User: The target is the Phage-Barnase-EndoU-ColicinE5/D-RelE like nuclease 2 domain-containing protein from Cyanophyceae.

Target sequence: MTDTVNSLNGIPIRLPDERWQHIIQRHADIADRKDLVLGAIAAPERLLAGNEGALMAIQTLEIGKWLVVIYKETQQDGFVVTAFSTRKANSLNRRQQLWL

Starting nanobody, numbered sequentially along the chain: QVQLQESGGGLVQAGGSLRLSCAASGGISSIVAMAWFRQAPGKAREFAAGIRLDDGSTDYEDSVKGRFTISRDNAKNTMYLQMNSLKPEDTAVYYCAAKSAIYSAEYGNRIYFIYWGKGTQVTVSS

Predicted complex (target, then binder):
């Protein structure tokens, strides 16, 4: 099974079950937050430039803690690369902001 | 919920100017940011300019910096895009977008929704 959500650019971004299982094995603290991961792609608080052409959708989880969703998109489709929480504001604030 | 109505599109010669308007109504107290996106024929919709409602800060896609200016009239709940020095590559449908923030009881967190207008055509002839 594969969840799909449209990005800000109207592009369907896929999150296959196998990918989600891999993500939560590495980042168990977000295992019950799949809807928030998909929602961040559709309506991020911030959108930042990632490495190698990836996009970083950011959503606040609590004061001082953020959800980061890394995904790639082309003109036609895209996919989630990974997702995790972080408290490291400096690494996020140094990246190019692509949307408010 | 939130409703957005664009106006001001049309046909203009290269080097010309247009001013787009987007009037917001409905649940406007929840809006935290507004933006213009554009979609050229055969391309994905892309961010062009945005404004945060809390502090008025703005951001622009690189290809429009210095030519486009986003602004907002808080009293009229209307956002504007002043487009100067227009080029044929600016030809696109321009969409107004509003980002709303609401509290999610399920997660105890603030979550966001994006509302979209129907779009207005801008055509820049050479």
């Amino acid at each position: 099974m594969t969840d799909t959500v449209n990005s800000l650019n109207g592009i369907p971004i896929r999150l296959p079950d196998e990918r989600w299982q891999h993500i939560i094995q590495r980042h168990a603290d977000i295992a019950d937050r799949k809807d928030l991961v998909l929602g961040a792609i559709a309506a991020p608080e911030r959108l930042l430039a990632g490495n190698e052409g990836a996009l970083m959708a950011i959503q606040t989880l609590e004061i001082g803690k953020w959800l980061v969703v890394i995904y790639k998109e082309t003109q036609q489709d895209g996919f989630v690369v990974t997702a995790f929480s972080t408290r490291k504001a400096n690494s996020l604030n140094r990246r190019q902001q692509l949307w408010l | 919920q939130v409703q957005l109505q664009e106006s001001g599109g049309g046909l203009v010669q290269a080097g010309g100017s247009l001013r787009l308007s987007c009037a917001a109504s409905g649940g406007i107290s929840s809006i935290v940011a507004m933006a213009w996106f554009r979609q050229a024929p055969g391309k994905a919709r892309e961010f062009a300019a945005g404004i945060r409602l809390d502090d008025g800060s703005t951001d622009y896609e690189d290809s429009v910096k210095g030519r486009f200016t986003i602004s907002r009239d808080n009293a009229k709940n209307t956002m504007y895009l002043q487009m100067n020095s227009l080029k044929p590559e600016d030809t696109a449908v321009y969409y107004c977008a509003a980002k709303s923030a609401i509290y999610s009881a399920e997660y105890g967190n603030r979550i966001y929704f994006i509302y979209w207008g129907k779009g207005t055509q801008v055509t820049v002839s050479s």

Advisor: Every structure and outcome here is computed rather than measured.

User: What does Y107Q do in the nanobody's CDR3?

Advisor: It gives a large predicted loss against the starting design. Y107 rests against the target's R33 and D35, whereas the glutamine variant has no reliable binding pose. Glutamine is smaller and more polar, so it probably cannot replace the packing surface of the ring.

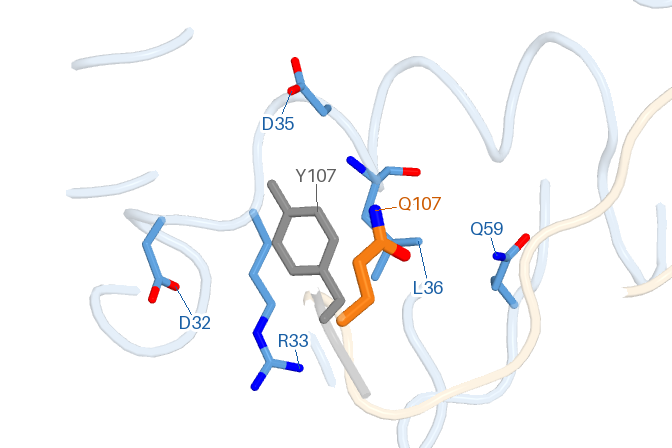
Y107Q overlaid on the earlier pose near target R33, D35 and L36, with the old side chain gray, the new one orange and target residues blue. Here and below, any dashes link polar atoms that lie close in one sampled model; a bond that most other predictions lack is treated as absent in the text.

User: And Y112D, further along that loop?

Advisor: The predicted loss is large here too. Y112 lies against the target's A43, E45 and Q59, and with aspartate the model cannot place the binder with confidence. The substitution removes a broad ring and brings a negative charge near the target's E45, either of which could hurt.

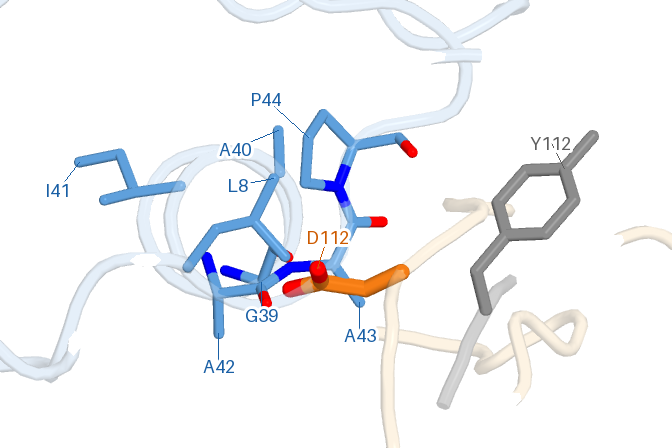
Y112D overlaid on the earlier pose, with target A42, A43 and P44.

User: How does N109D in CDR3 fare?

Advisor: It comes out as a large predicted loss. N109 packs against the target's L61, and the variant has no dependable pose. Aspartate has nearly the same shape as asparagine, so the likely trouble is the added charge or the missing side-chain hydrogen-bond donor.

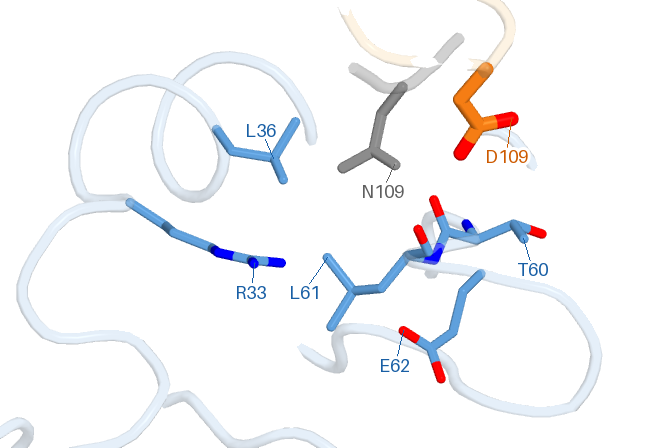
N109D overlaid on the earlier pose, with target T60, L61 and E62.

User: What about R52S in CDR2?

Advisor: That brings a large predicted loss. R52 leans on L100, the last residue of the target chain, and with serine the binder's placement becomes uncertain. Arginine's long side chain can pack against a leucine, and serine is probably too short to reach it.

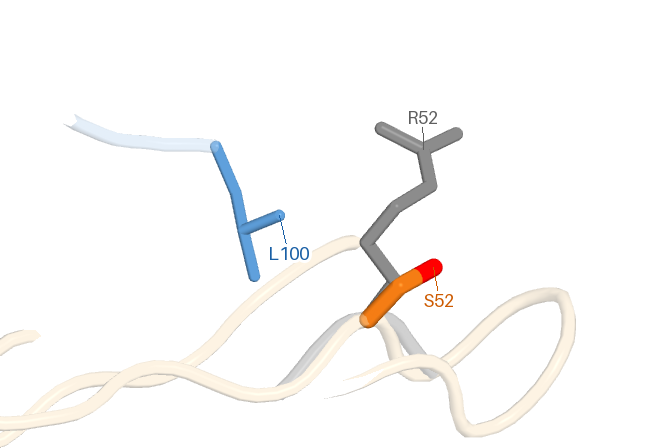
R52S overlaid on the earlier pose, with target L100.

User: What happens with F113Y in CDR3?

Advisor: A large loss is predicted. F113 only grazes the target's A43, yet adding a hydroxyl leaves no trustworthy pose. So faint a contact does not explain the result.

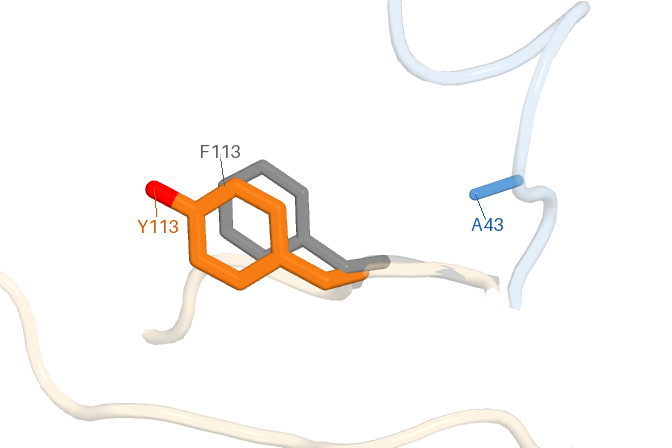
F113Y overlaid on the earlier pose, with target A43.

User: How does Y112N compare with the running best?

Advisor: It shows a large predicted loss, so the starting design remains the running best. The tyrosine's packing on target A43, E45 and Q59 gives way to an unresolved binding position. Asparagine is neutral, which suggests that charge alone does not account for the aspartate result and that the ring itself matters.

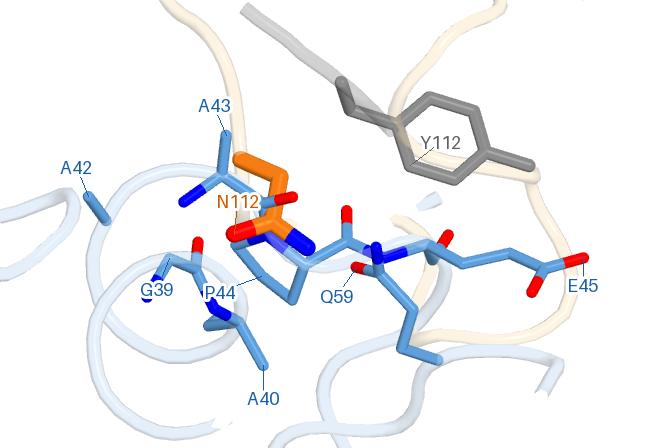
Y112N overlaid on the earlier pose, with target A43, P44, E45 and Q59.

User: What does E106R do in CDR3?

Advisor: It produces a large predicted gain and becomes the running best. E106 has no stable contact with the target, but R106 forms a salt bridge with the target's D35. Reversing the charge plausibly turns repulsion from that aspartate into attraction. Elsewhere, the binder's framework R45 gains a hydrogen bond to the backbone of target L8, and its N109 gains one to the backbone of target L61, so the benefit may extend across the interface.

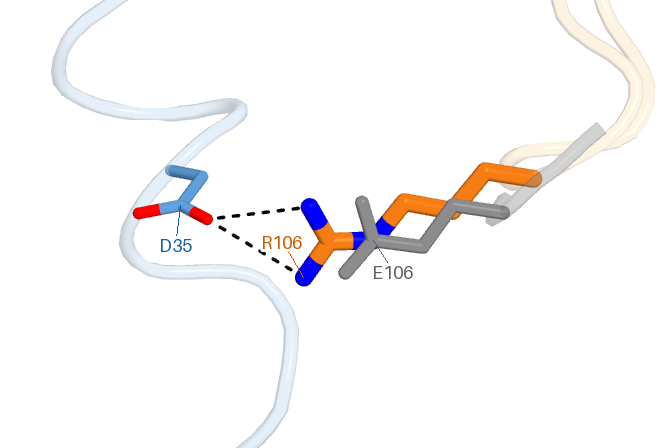
Close-up of E106R with target D35.

User: With R106 carried forward, how does Y107Q behave?

Advisor: Again the result is a large predicted loss. In the running best, Y107 packs against the target's L36, while Q107 merely brushes N90, on a different part of the target. The binder's R52 also loses its contact with target L100. These changes suggest that the binder shifts when position 107 lacks a hydrophobic surface.

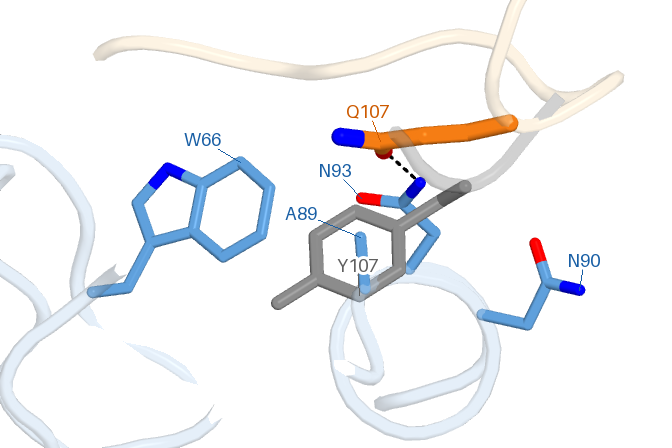
Y107Q with the old binder overlaid on the new pose, near target W66, A89, N90 and N93.

User: And R110I in CDR3?

Advisor: The model predicts a large loss. R110 uses its backbone to hydrogen bond with the target's Q59, and the isoleucine variant cannot be positioned reliably. Isoleucine has the same backbone groups, so that contact alone does not explain the outcome. Its branched shape may disturb the loop, or the positive charge may matter.

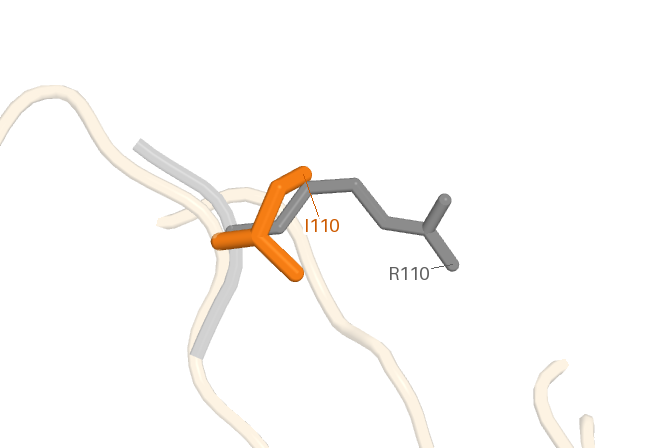
R110I overlaid on the earlier pose, with no target residue close enough to be drawn.

User: What comes of N109G?

Advisor: This variant takes a large predicted loss. N109 hydrogen bonds to the backbone of the target's T60 and L61, whereas G109 makes no persistent contact. Glycine removes the side chain and may also loosen the loop. Together with the aspartate variant, this points to a need for the neutral amide, which can both donate and accept hydrogen bonds along a target strand.

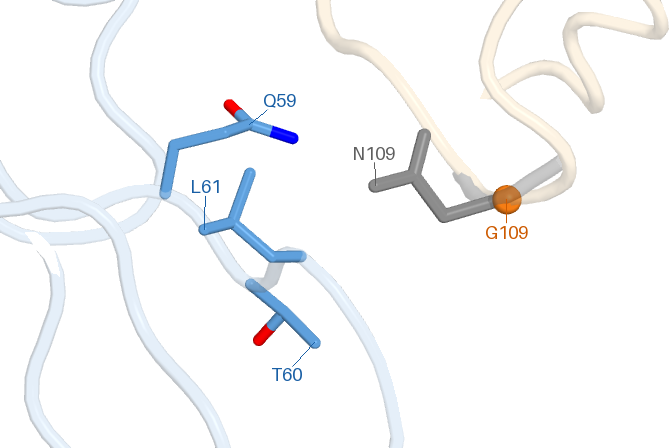
Close-up of N109G with target Q59, T60 and L61.

User: How does Y112W do?

Advisor: Tryptophan gives a large predicted loss. Where Y112 fits against the target's A43, E45 and Q59, the variant yields no convincing pose. Being aromatic is apparently not enough, and the double ring may be too bulky for this spot.

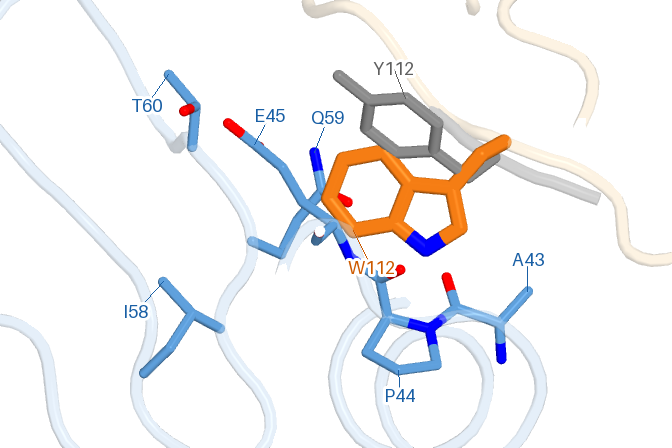
Y112W overlaid on the earlier pose, with target A43, P44, E45 and Q59.

User: What about K99F, at the base of CDR3?

Advisor: The outcome is a large predicted loss. The binder's K99 hydrogen bonds to the backbone of target E45 and packs against target W99, and with phenylalanine the binding geometry is uncertain. Lysine suits both jobs, with a hydrocarbon stem for the tryptophan and an amino tip for a backbone carbonyl. Phenylalanine might pack, but its side chain cannot supply that bond.

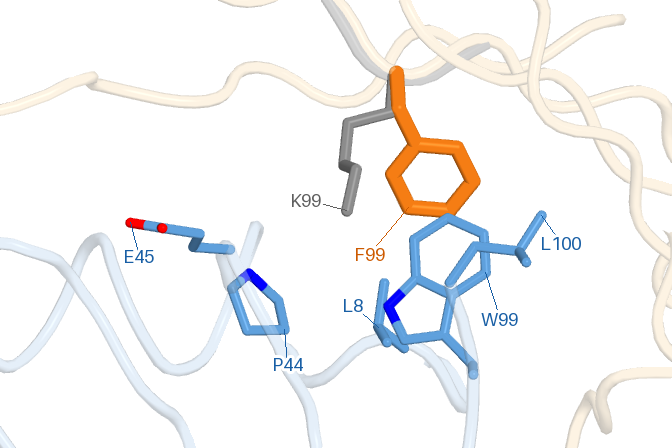
K99F overlaid on the earlier pose, with target P44, E45 and W99.

User: What is the result of F113K?

Advisor: A large predicted gain makes this variant, carrying both R106 and K113, the running best. Like the phenylalanine, K113 makes only glancing contact with the target's A43, and the binder's Y112 even stops packing on target Q59. The contacts therefore do not explain the gain. Lysine may suit an exposed position better than either aromatic residue tried here, or its charge may complement nearby acidic groups, but both ideas are conjecture.

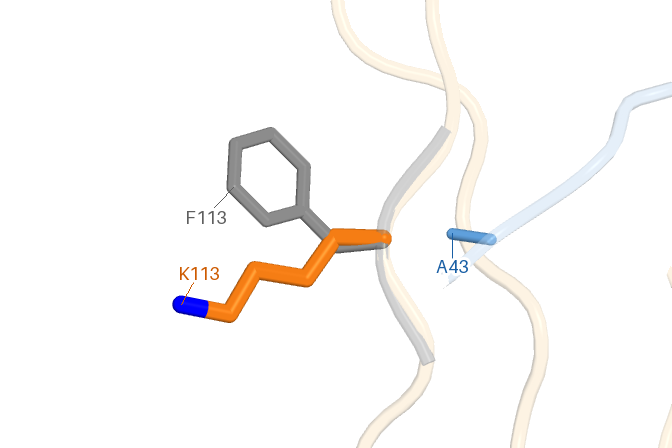
Close-up of F113K with target A43.

User: On that design, how does Y107M fare?

Advisor: The prediction is essentially unchanged, and the running best keeps its tyrosine. Y107 now packs against the target's R33 and L36. M107 packs against D35 and L36 and hydrogen bonds to R33 through its own backbone, while the binder's N109 picks up a contact with target L36. Since methionine is tolerated and glutamine is not in the earlier designs, this position seems to need hydrophobic bulk, with or without a ring.

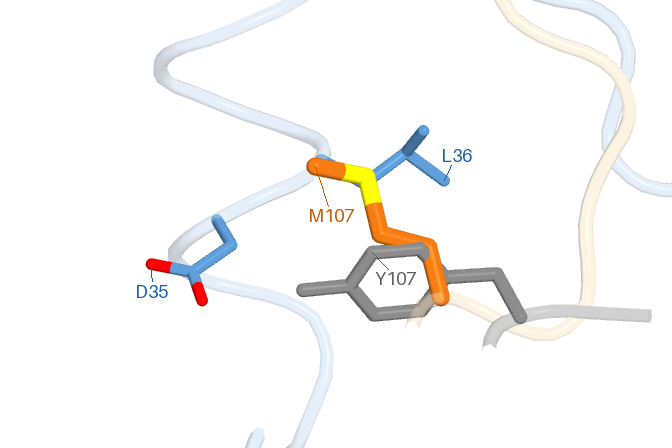
Y107M with the old binder overlaid on the new pose, near target D35 and L36.

User: And Y112F?

Advisor: There is no clear predicted gain or loss, so Y112 stays. F112 lies against the target's A43 and E45 just as the tyrosine does, although the binder's N109 drops its hydrogen bond to the backbone of target T60. The six-membered ring appears to do the work, with little help from the hydroxyl.

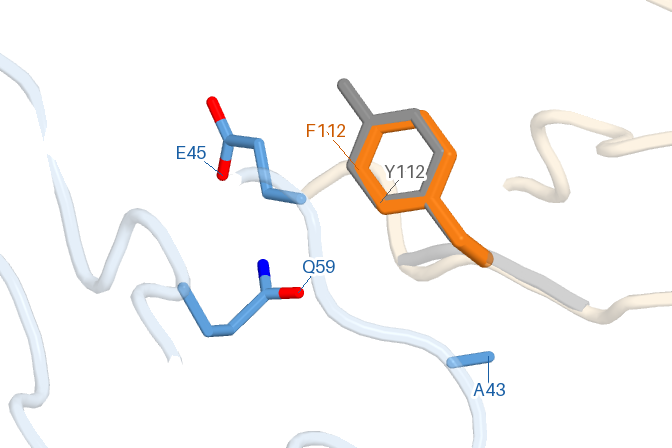
Close-up of Y112F with target A43, E45 and Q59.

User: What does I111P do in CDR3?

Advisor: It leads to a large predicted loss. I111 only skims the target's L36 and Q59, and P111 still skims Q59, so the bigger changes lie elsewhere. The binder's R45 loses a hydrogen bond from its backbone to target N9, its Y107 leaves target R33, and its N109 loses the bond to the backbone of target T60. Proline restricts the backbone and lacks an amide hydrogen, so it probably reshapes the loop and unsettles the binder's fit.

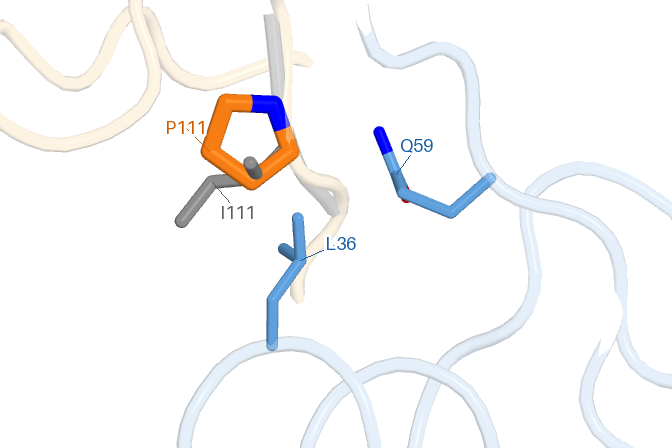
Close-up of I111P with target L36 and Q59.

User: How does Y112N behave with R106 and K113 present?

Advisor: It gives a plain predicted loss, milder than in the starting design, and is not kept. N112 retains the tyrosine's contacts with target A43 and E45 and adds a hydrogen bond to the backbone of target P44. That bond apparently does not make up for the broader packing surface of a ring.

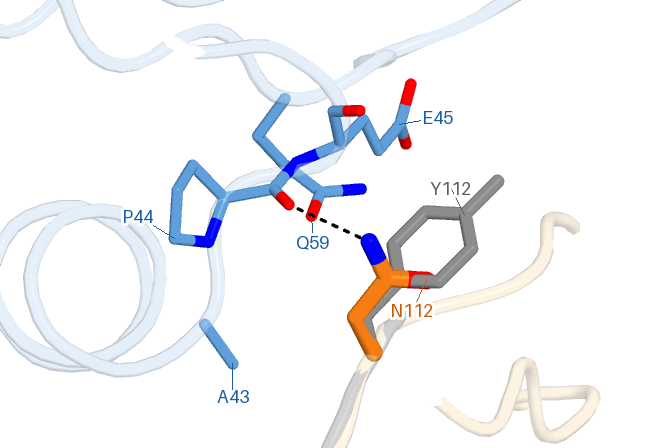
Close-up of Y112N with target A43, P44, E45 and Q59.

User: Which design is best overall?

Advisor: The one carrying E106R and F113K, which shows a large predicted gain over the start and has a confidently modelled interface.

Its sequence is: QVQLQESGGGLVQAGGSLRLSCAASGGISSIVAMAWFRQAPGKAREFAAGIRLDDGSTDYEDSVKGRFTISRDNAKNTMYLQMNSLKPEDTAVYYCAAKSAIYSARYGNRIYKIYWGKGTQVTVSS

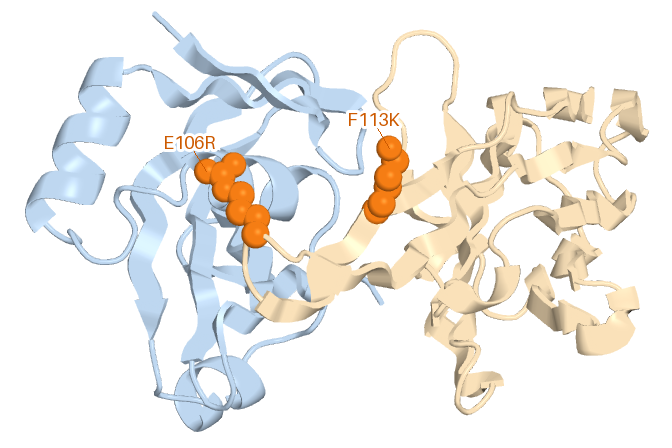
The whole final complex, with the target pale blue, the binder pale orange and the side chains that differ from the start as orange spheres.

User: What does this target want from a binder?

Advisor: The predictions favor a binder that covers the target's W99 and L100. In the final model, the binder's A35, F37, F47, K99 and I114 surround the tryptophan, and its A33 and R52 meet the leucine. The binder's framework A44 and R45 add contacts around target L8, N9, I11 and Q75. Of these binder positions, only 52 and 99 are varied, and each prefers its long basic side chain to the single alternative tried.

Along the rest of CDR3, the predictions favor arginine at 106 to pair with target D35, tyrosine or methionine at 107 against target L36, and asparagine at 109 to bond with the backbone of target T60 and L61. Position 112 does best with tyrosine or phenylalanine over target A43 and E45. Arginine at 110 and lysine at 113 are also favored, though their contacts do not show why.

The predictions disfavor glutamate at 106, glutamine at 107, aspartate or glycine at 109, isoleucine at 110, proline at 111, small polar residues or tryptophan at 112, and phenylalanine or tyrosine at 113. They also argue against serine at 52 and phenylalanine at 99.